Biochemist: The target is endoribonuclease YoeB from Lactobacillales: MNVIWSDESWKDFEYWLDNDKKISKRIRKLIKNTRCTPFEGIGKPEPLKGDMSGLWSRRITNEHRFIYFIDDNGLNIVSVRFHYFD

The starting antibody Fv, numbered sequentially along each chain, is: VH: EVQLVQSGAEVKKPGESLKISCKGSGYTFTSYFIGWVRQMPGKGLEWMGDILPAFDFITYSEKFKVQVTISADKSISTAYLQWSSLKASDTAMYYCARDLRTKRGFSGGGFDYWGQGTLVTVSS VL: DIVMTQTPLSLSVTPGQPASISCRSSQSLLNYFGDNLLHWYLQKPGQSPQLLIYKVSNRASGVPDRFSGSGSGTDFTLKISRVEAEDVGVYYCSQTLNNTATFGQGTKVEIK

Computed backbone of the complex, before any changes:
């Protein structure tokens, strides 16, 4: 399936590419796994609730989350930096 | 019940700025896309762009990308469409509409609820 | 951008008779999951648009079964089996492929 970035999520991924190879490699693994198994797999995929219902989360690190949704056009990457919930 | 209520009609002169609003109620505003659609007098529908308010995930039509700014204020469940300098050719009806694309697993597609429209008239 | 072309642009129908509107896209609307991302809207006089049909053939909630859609790839059709007075307005096809949307020019349907 196609991978779609927002301007903000792409900017954060570029930050990781320039500043932390471990995090950027982890994000690549999460994308690859999510394209194959959108709701199962690595990073403890969990549906978000409340104000973010319909979005999903996978762990990048303790501090950072991979936030995404799957629509008719593919995998939409909403955020790859910080978590907004627990 | 789901409602999208838009701000009232505007009469403006060329070169003036404008910000129109769309307030969503009856659903979780931040987790649905809100799109903006233009209809020029006597013409068809044109998609301008959309926003997912939870993360300011914004997409613009290439045609409108530099002409307008799309934004939202989550605290008051309101989306905005904004011009820095209006032209006479901006005279149109502007609709906001809700999209279900973050709700994969529900039946649906396209824009399921529409605002009542905001008429913008730009004349000298 | 994907161009959506409707025919006819205007249609005058005797009440109770069928109507058919064609929509053609400049490229295939088929997505990765095998769905054609083609939708139909009706804008009644003085009203906002309303969703009729999504993904070719699925009727939106509350839409009568006299409305049906068909087609695939680049060629799509909306049919009204028996046109009623409340069906007057402008019909638009729309596509939502590639995180964009475009609409056809519209087909005005009138009762004669």
């Amino acid at each position: 399936m196609n991978v779609i970035w927002s301007d903000e999520s792409w900017k954060d991924f570029e930050y990781w590419l320039d500043n932390d190879k471990k995090i950027s490699k982890r994000i690549r693994k999460l994308i690859k796994n999510t394209r194959c198994t959108p709701f199962e797999g690595i990073g403890k995929p969990e549906p978000l609730k409340g104000d973010m219902s319909g979005l999903w989360s996978r762990r990048i690190t303790n501090e950072h989350r991979f936030i995404y949704f799957i629509d008719d056009n593919g995998l939409n990457i909403v955020s790859v930096r910080f978590h907004y919930f627990d | 019940e789901v409602q999208l209520v838009q701000s009232g009609a505007e009469v403006k002169k060329p070169g003036e700025s404008l910000k129109i609003s769309c307030k969503g109620s009856g659903y979780t505003f931040t987790s649905y896309f809100i799109g903006w659609v233009r209809q020029m007098p006597g013409k068809g529908l044109e998609w301008m762009g959309d926003i997912l308010p939870a993360f300011d995930f914004i997409t613009y039509s290439e045609k409108f990308k530099v002409q307008v700014t799309i934004s939202a204020d989550k605290s008051i469940s309101t989306a905005y469409l904004q011009w820095s300098s209006l032209k006479a050719s901006d005279t149109a009806m502007y609709y906001c509409a809700r999209d279900l694309r973050t709700k994969r697993g529900f039946s649906g597609g396209g824009f399921d609820y529409w605002g009542q429209g905001t008429l913008v008239t730009v004349s000298s | 951008d994907i161009v959506m072309t409707q025919t006819p642009l205007s249609l005058s129908v005797t009440p109770g008779q069928p109507a058919s509107i064609s929509c053609r896209s400049s490229q295939s609307l088929l997505n990765y999951f095998g769905d054609n991302l083609l939708h139909w809207y009706l804008q009644k006089p003085g009203q906002s648009p309303q969703l009729l049909i999504y993904k070719v053939s699925n009727r939106a909630s509350g839409v009568p079964d006299r409305f049906s859609g068909s087609g695939s790839g680049t060629d799509f059709t909306l049919k009204i089996s028996r046109v009623e007075a409340e069906d007057v307005g402008v019909y638009y096809c729309s596509q939502t492929l590639n995180n964009t949307a475009t609409f056809g020019q519209g087909t005005k349907v009138e009762i004669k």

Structural biologist: All structures and binding outcomes here are computed predictions, not measurements.

Biochemist: What does light-chain Leu37Ile/Lys55His/Leu97Pro/Asn98Gln do?

Structural biologist: Leu37 rests against target Asp72, with which Lys55 forms a salt bridge. Leu97 grazes target Asn73, and Asn98's backbone hydrogen-bonds to it. Predicted binding is reduced, so the starting design remains the incumbent. No reliable pose emerges, though losing the charge pair may contribute.

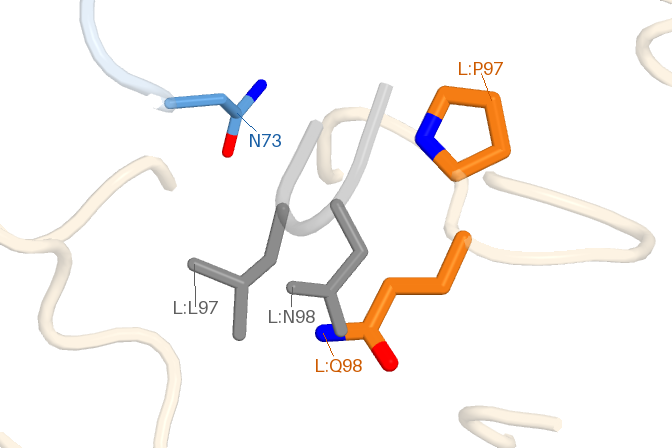
Light-chain Leu97Pro/Asn98Gln overlaid on the earlier pose near target Asn73, with old side chains gray, new ones orange and target residues blue. Each close-up shows one of several predicted models, with close polar atoms joined by dashes; the text follows the consensus of the predictions, so the two can differ.

Biochemist: And heavy-chain Asp56Ser/Gly108Arg with light-chain Asp35Tyr/Leu97Phe?

Structural biologist: Neither heavy-chain residue has a steady contact. Light-chain Asp35 sits near target Asp72, and Leu97 grazes target Asn73. Predicted affinity increases, making this the incumbent. Arg108 forms a salt bridge with target Asp71, while Tyr35 removes a negative charge beside Asp72. Better charge matching probably helps, but no edit is isolated.

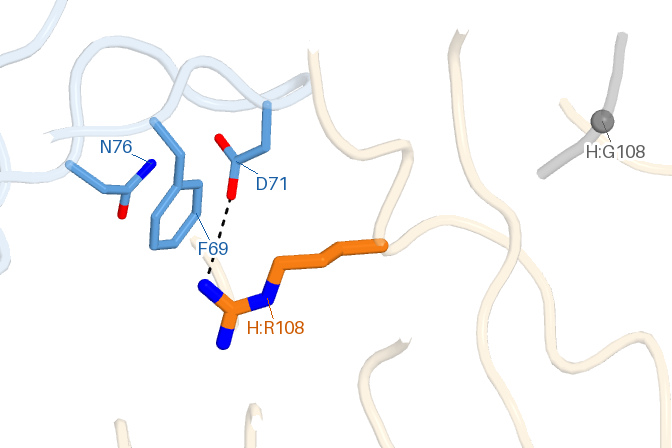
Heavy-chain Gly108Arg in the new pose, with target Phe69, Asp71 and Asn76.

Biochemist: What about heavy-chain Arg104Tyr with light-chain Phe33Val?

Structural biologist: Arg104 lies against target Phe39 and Trp56, and Phe33 against target Met1. This mutant underperforms in silico. Neither replacement holds a steady contact, which likely outweighs the new contacts of light-chain Tyr32.

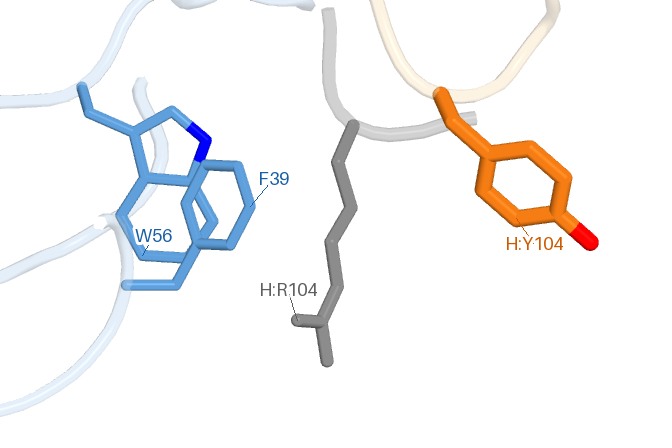
Heavy-chain Arg104Tyr with target Phe39 and Trp56.

Biochemist: How does heavy-chain Phe106Arg fare?

Structural biologist: This CDR-H3 residue contacts target Gly54 and Phe69 and pairs backbones with Ile70. The edit is predicted to be severely damaging. There is no dependable pose, but a charged, flexible side chain may replace the ring poorly.

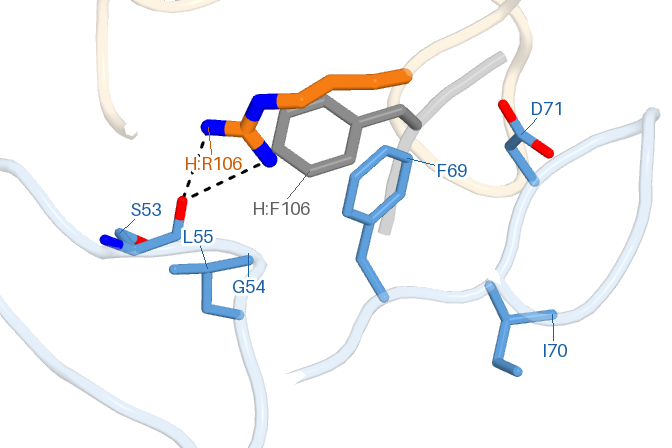
Heavy-chain Phe106Arg with target Gly54, Phe69 and Ile70.

Biochemist: What happens with heavy-chain Ser31Thr/Gly105Ile?

Structural biologist: Ser31 touches target Ser53, while Gly105 only skims target Gly54 and Ile70. Predicted binding is improved, and both edits stay. Thr31 spans target Asp51, Met52 and Ser53, and Ile105 meets target Ile70 and Asp71. Heavy-chain Phe106 gains a backbone hydrogen bond to target Asp72. Either branched side chain may be filling spare room.

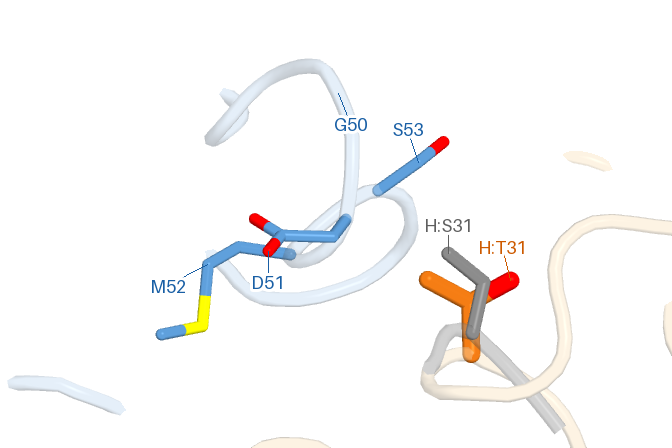
Heavy-chain Ser31Thr with target Asp51, Met52 and Ser53.

Biochemist: And heavy-chain Phe106Arg on this incumbent?

Structural biologist: Phe106 now touches target Gly54, Phe69 and Asp71. Predicted affinity decreases sharply. Arginine keeps the backbone bonds to target Ile70 and Asp72 but loses Gly54, suggesting that backbone pairing alone is insufficient.

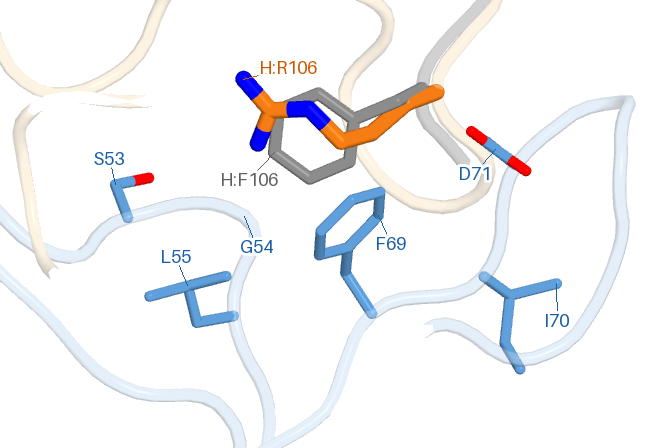
Heavy-chain Phe106Arg with target Gly54, Phe69 and Asp71.

Biochemist: What of light-chain Asn98Tyr?

Structural biologist: Asn98, in CDR-L3, hydrogen-bonds to target Asn73. The edit is predicted to be tolerated, without gain, so it is not kept. Tyrosine makes the same bond, presumably because it comes from the backbone.

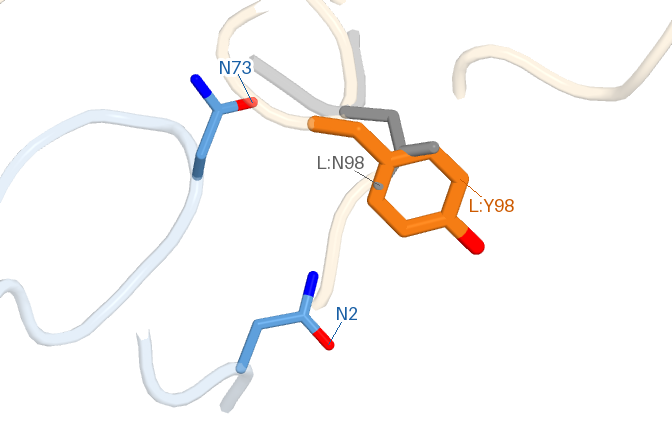
Light-chain Asn98Tyr with target Asn2 and Asn73.

Biochemist: What does heavy-chain Asp99Ser do?

Structural biologist: Asp99, in CDR-H3, has no steady target contact. The edit is predicted to be advantageous and joins the incumbent. Serine has none either, so contacts do not explain the gain.

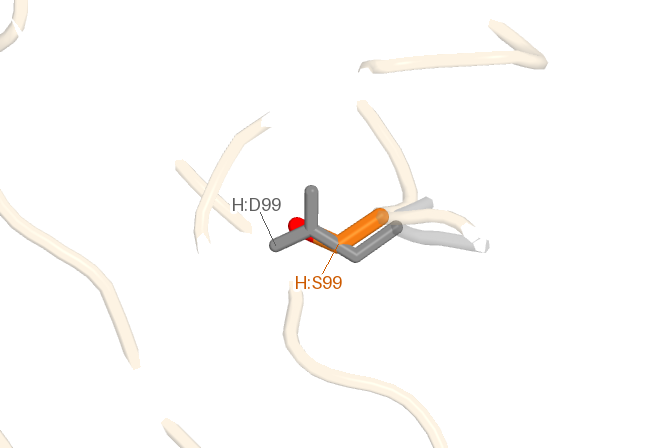
Close-up of heavy-chain Asp99Ser.

Biochemist: How about heavy-chain Ser107Asn with light-chain Phe33Arg?

Structural biologist: Ser107 hydrogen-bonds to target Asp72, and Phe33 covers target Met1 and Ile70. Predicted binding is greatly reduced. Arg33 gains a salt bridge to Asp72, but Asn107 hardly reaches that residue. The charge pair apparently cannot repay the lost hydrogen bond and hydrophobic packing.

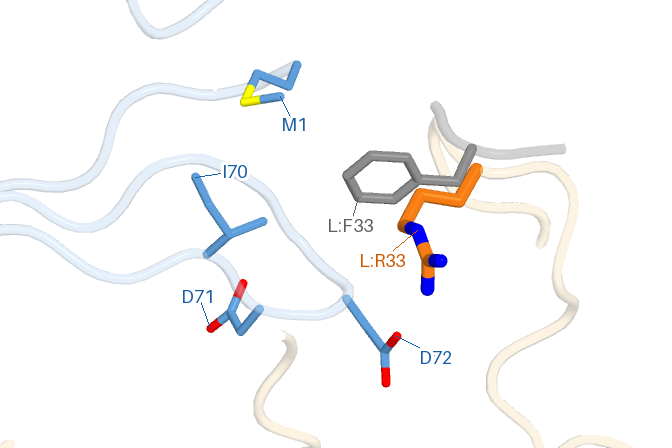
Light-chain Phe33Arg with target Met1, Ile70 and Asp72.

Biochemist: And heavy-chain Phe106Arg with Ser99 in place?

Structural biologist: Here the ring contacts target Gly54, Leu55, Phe69 and Asp71. The mutant again underperforms badly in silico. Arginine retains all but Leu55 and even adds hydrogen bonds to the backbone of target Ser53 and Gly54. This site seems to favor a nonpolar ring over extra polar bonds.

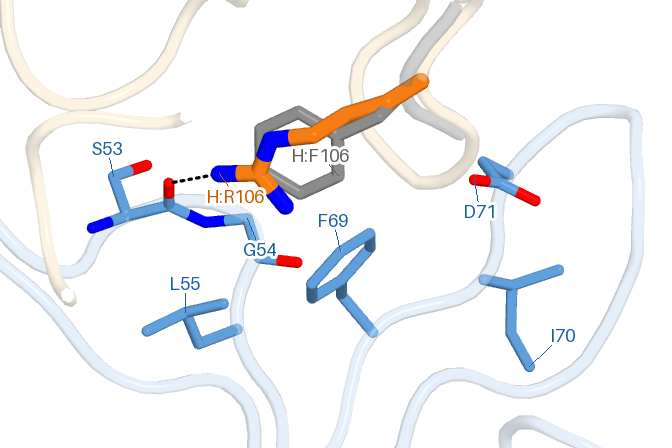
Heavy-chain Phe106Arg with target Ser53, Gly54, Leu55 and Phe69.

Biochemist: What comes of heavy-chain Thr30Gly/Thr31Tyr?

Structural biologist: Thr30 hydrogen-bonds to target Asp51's backbone, and Thr31 touches target Asp51 through Ser53. Predicted affinity decreases. Gly30 loses the bond, Tyr31 misses Ser53, and heavy-chain Phe55 loses target Met52 and Ile67. Compact hydroxyl side chains may fit this target loop better.

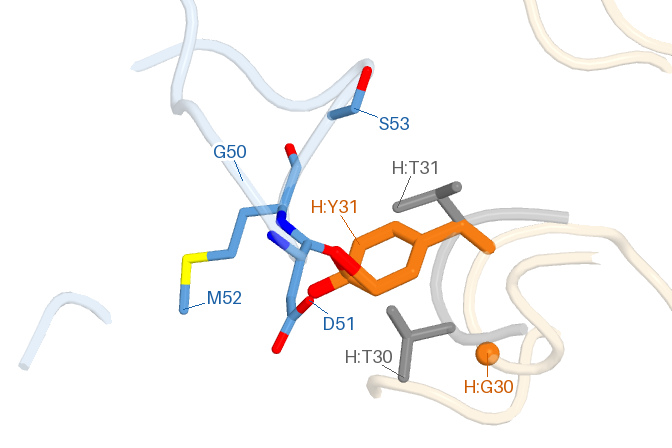
Heavy-chain Thr30Gly/Thr31Tyr with target Asp51, Met52 and Ser53.

Biochemist: What about heavy-chain Arg104Gly with light-chain Tyr32Arg?

Structural biologist: Arg104 leans on target Phe39, and Tyr32 on target Met1. Together the edits are predicted to be highly damaging. Lost packing is plausible, but the pose is too uncertain to tell.

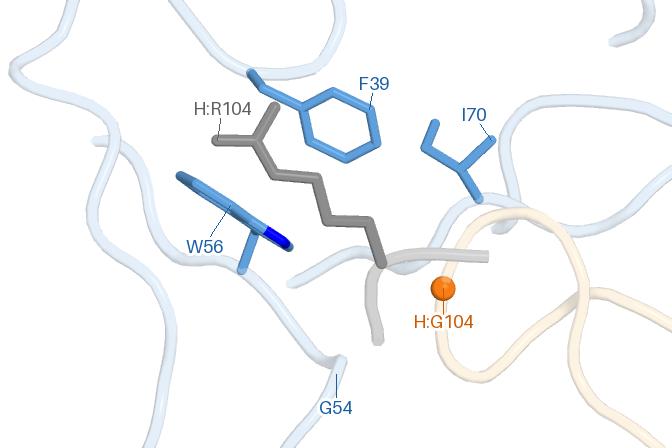
Heavy-chain Arg104Gly overlaid on the earlier pose, with target Phe39 and Trp56.

Biochemist: And heavy-chain Leu52Ile?

Structural biologist: Leu52, in CDR-H2, sits against target Phe69. Predicted binding is reduced. Isoleucine keeps that contact, but heavy-chain Phe55 loses target Ile67, so branching nearer the backbone may disturb neighboring packing.

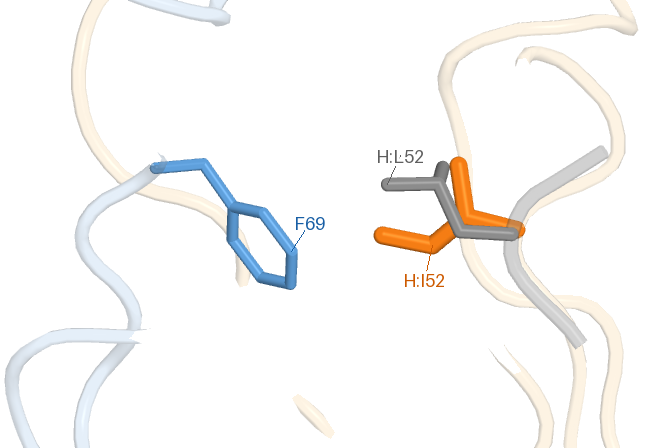
Heavy-chain Leu52Ile with target Phe69.

Biochemist: How does heavy-chain Thr30Ile fare with light-chain Tyr32Arg/Phe33Tyr/Tyr35Phe?

Structural biologist: Thr30 and Tyr35 hydrogen-bond to target Asp51 and Asp72, respectively. Tyr32 and Phe33 touch target Met1, with Phe33 also reaching target Ile70. Predicted affinity decreases steeply, and no trustworthy pose results. Removing two bonding hydroxyls or putting charge beside Met1 could contribute.

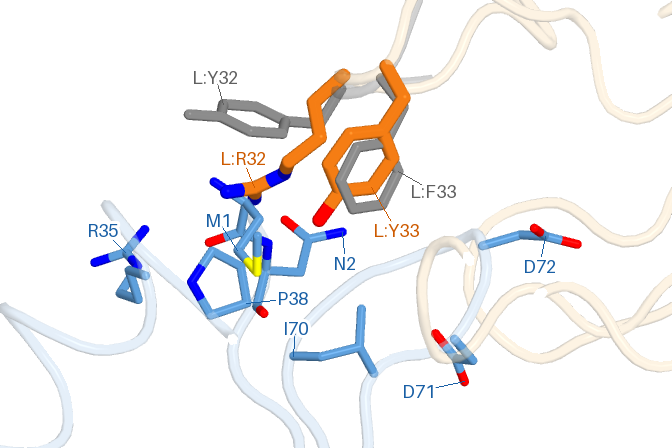
Light-chain Tyr32Arg/Phe33Tyr overlaid on the earlier pose, with target Met1, Ile70 and Asp72.

Biochemist: What does heavy-chain Gly110Leu do?

Structural biologist: Gly110 makes no lasting target contact. This mutant outperforms the incumbent in silico and replaces it. Leucine makes none either, and two packing contacts elsewhere disappear, so contacts offer no explanation. It might stiffen CDR-H3.

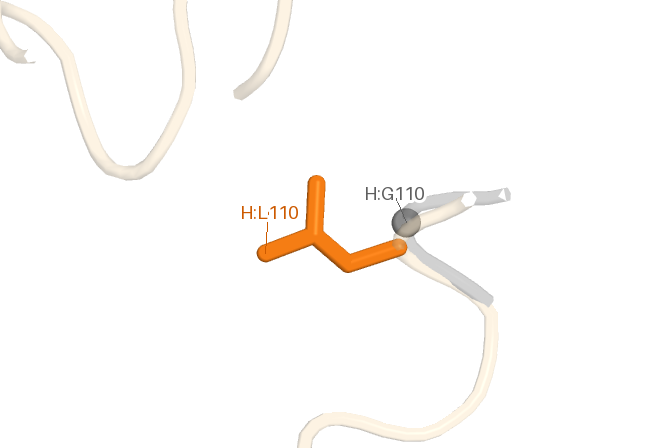
Close-up of heavy-chain Gly110Leu.

Biochemist: What about heavy-chain Lys103Ser?

Structural biologist: Lys103 just brushes target Gly54. Predicted binding is essentially unchanged, and the incumbent stands. Serine brushes it too, suggesting that the lysine's charge adds little.

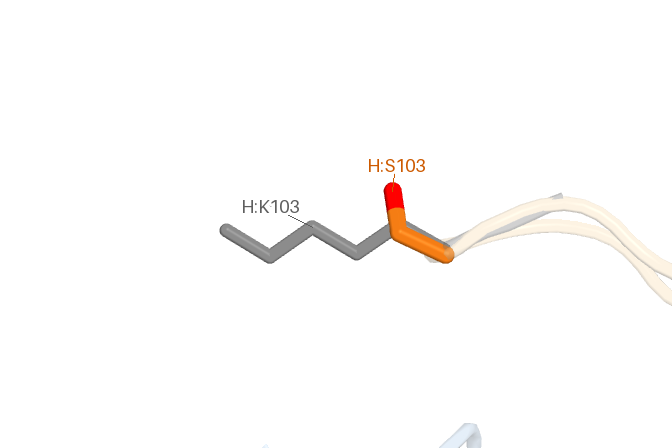
Close-up of heavy-chain Lys103Ser.

Biochemist: And heavy-chain Thr28Ser/Arg101Pro?

Structural biologist: Thr28 skims target Gly50 and Asp51, while Arg101 hydrogen-bonds to target Ser53's backbone. The pair is predicted to be very damaging. Neither replacement holds a contact, and heavy-chain Arg104 loses target Trp56. Proline cannot donate that hydrogen bond and may distort CDR-H3, though its effect is not isolated.

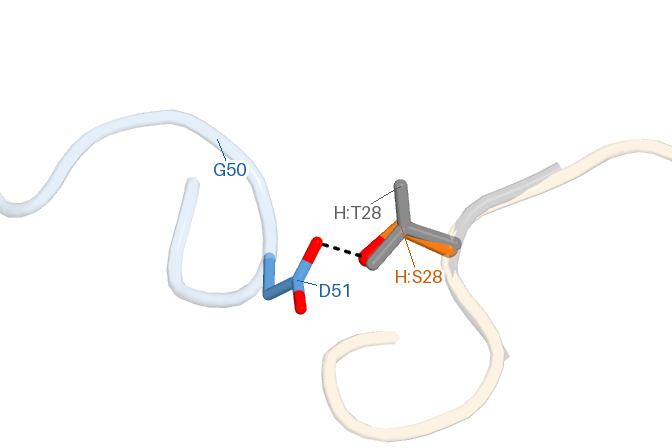
Heavy-chain Thr28Ser in the new pose, with target Gly50 and Asp51.

Biochemist: Which design is best overall?

Structural biologist: The one carrying heavy-chain Ser31Thr/Asp56Ser/Asp99Ser/Gly105Ile/Gly108Arg/Gly110Leu and light-chain Asp35Tyr/Leu97Phe. It far outperforms the start in silico, with a confidently modelled interface. Its sequence is: VH: EVQLVQSGAEVKKPGESLKISCKGSGYTFTTYFIGWVRQMPGKGLEWMGDILPAFSFITYSEKFKVQVTISADKSISTAYLQWSSLKASDTAMYYCARSLRTKRIFSRGLFDYWGQGTLVTVSS VL: DIVMTQTPLSLSVTPGQPASISCRSSQSLLNYFGYNLLHWYLQKPGQSPQLLIYKVSNRASGVPDRFSGSGSGTDFTLKISRVEAEDVGVYYCSQTFNNTATFGQGTKVEIK

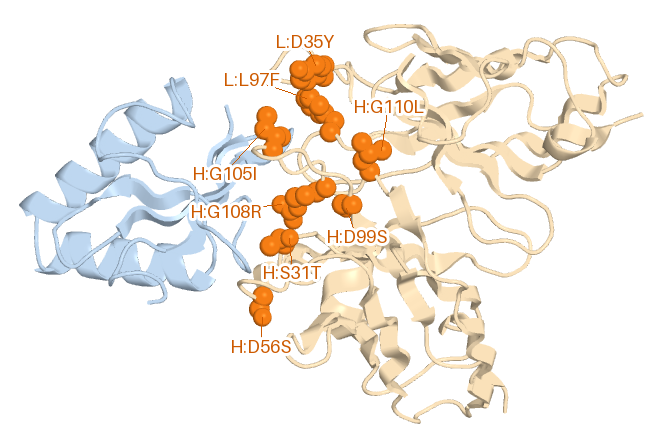
The final complex, with the target pale blue, the binder pale orange and changed side chains as orange spheres.

Biochemist: What does this target want from a binder?

Structural biologist: The predictions favor hydrophobic packing around target Phe69, from heavy-chain Phe33, Leu52, Phe57 and especially Phe106, whose backbone also pairs with target Ile70 and Asp72. Heavy-chain Phe55 covers target Met52, Leu55 and Val78, heavy-chain Ile105 meets target Ile70, and the long heavy-chain Arg104 lies on target Phe39 and Trp56. The light-chain aromatics Tyr32 and Phe33 cover target Met1.

The target's acidic Asp71 and Asp72 suit positive charges and hydrogen-bond donors: heavy-chain Arg108 and Ser107, and light-chain Lys55 and Asn31. Target Asp51 through Ser53 suit heavy-chain Thr30, Thr31 and Arg101, while target Asn73 is held by light-chain Asn99 and the CDR-L3 backbone.

The predictions argue against arginine at heavy-chain 106 and isoleucine at heavy-chain 52. Less certainly, because the edits come in groups, they disfavor negative charge near target Asp72, replacing the rings over target Met1, and giving up heavy-chain Thr30, Arg101 or Arg104. They also favor heavy-chain Ser99 and Leu110, so positions without target contacts deserve attention too.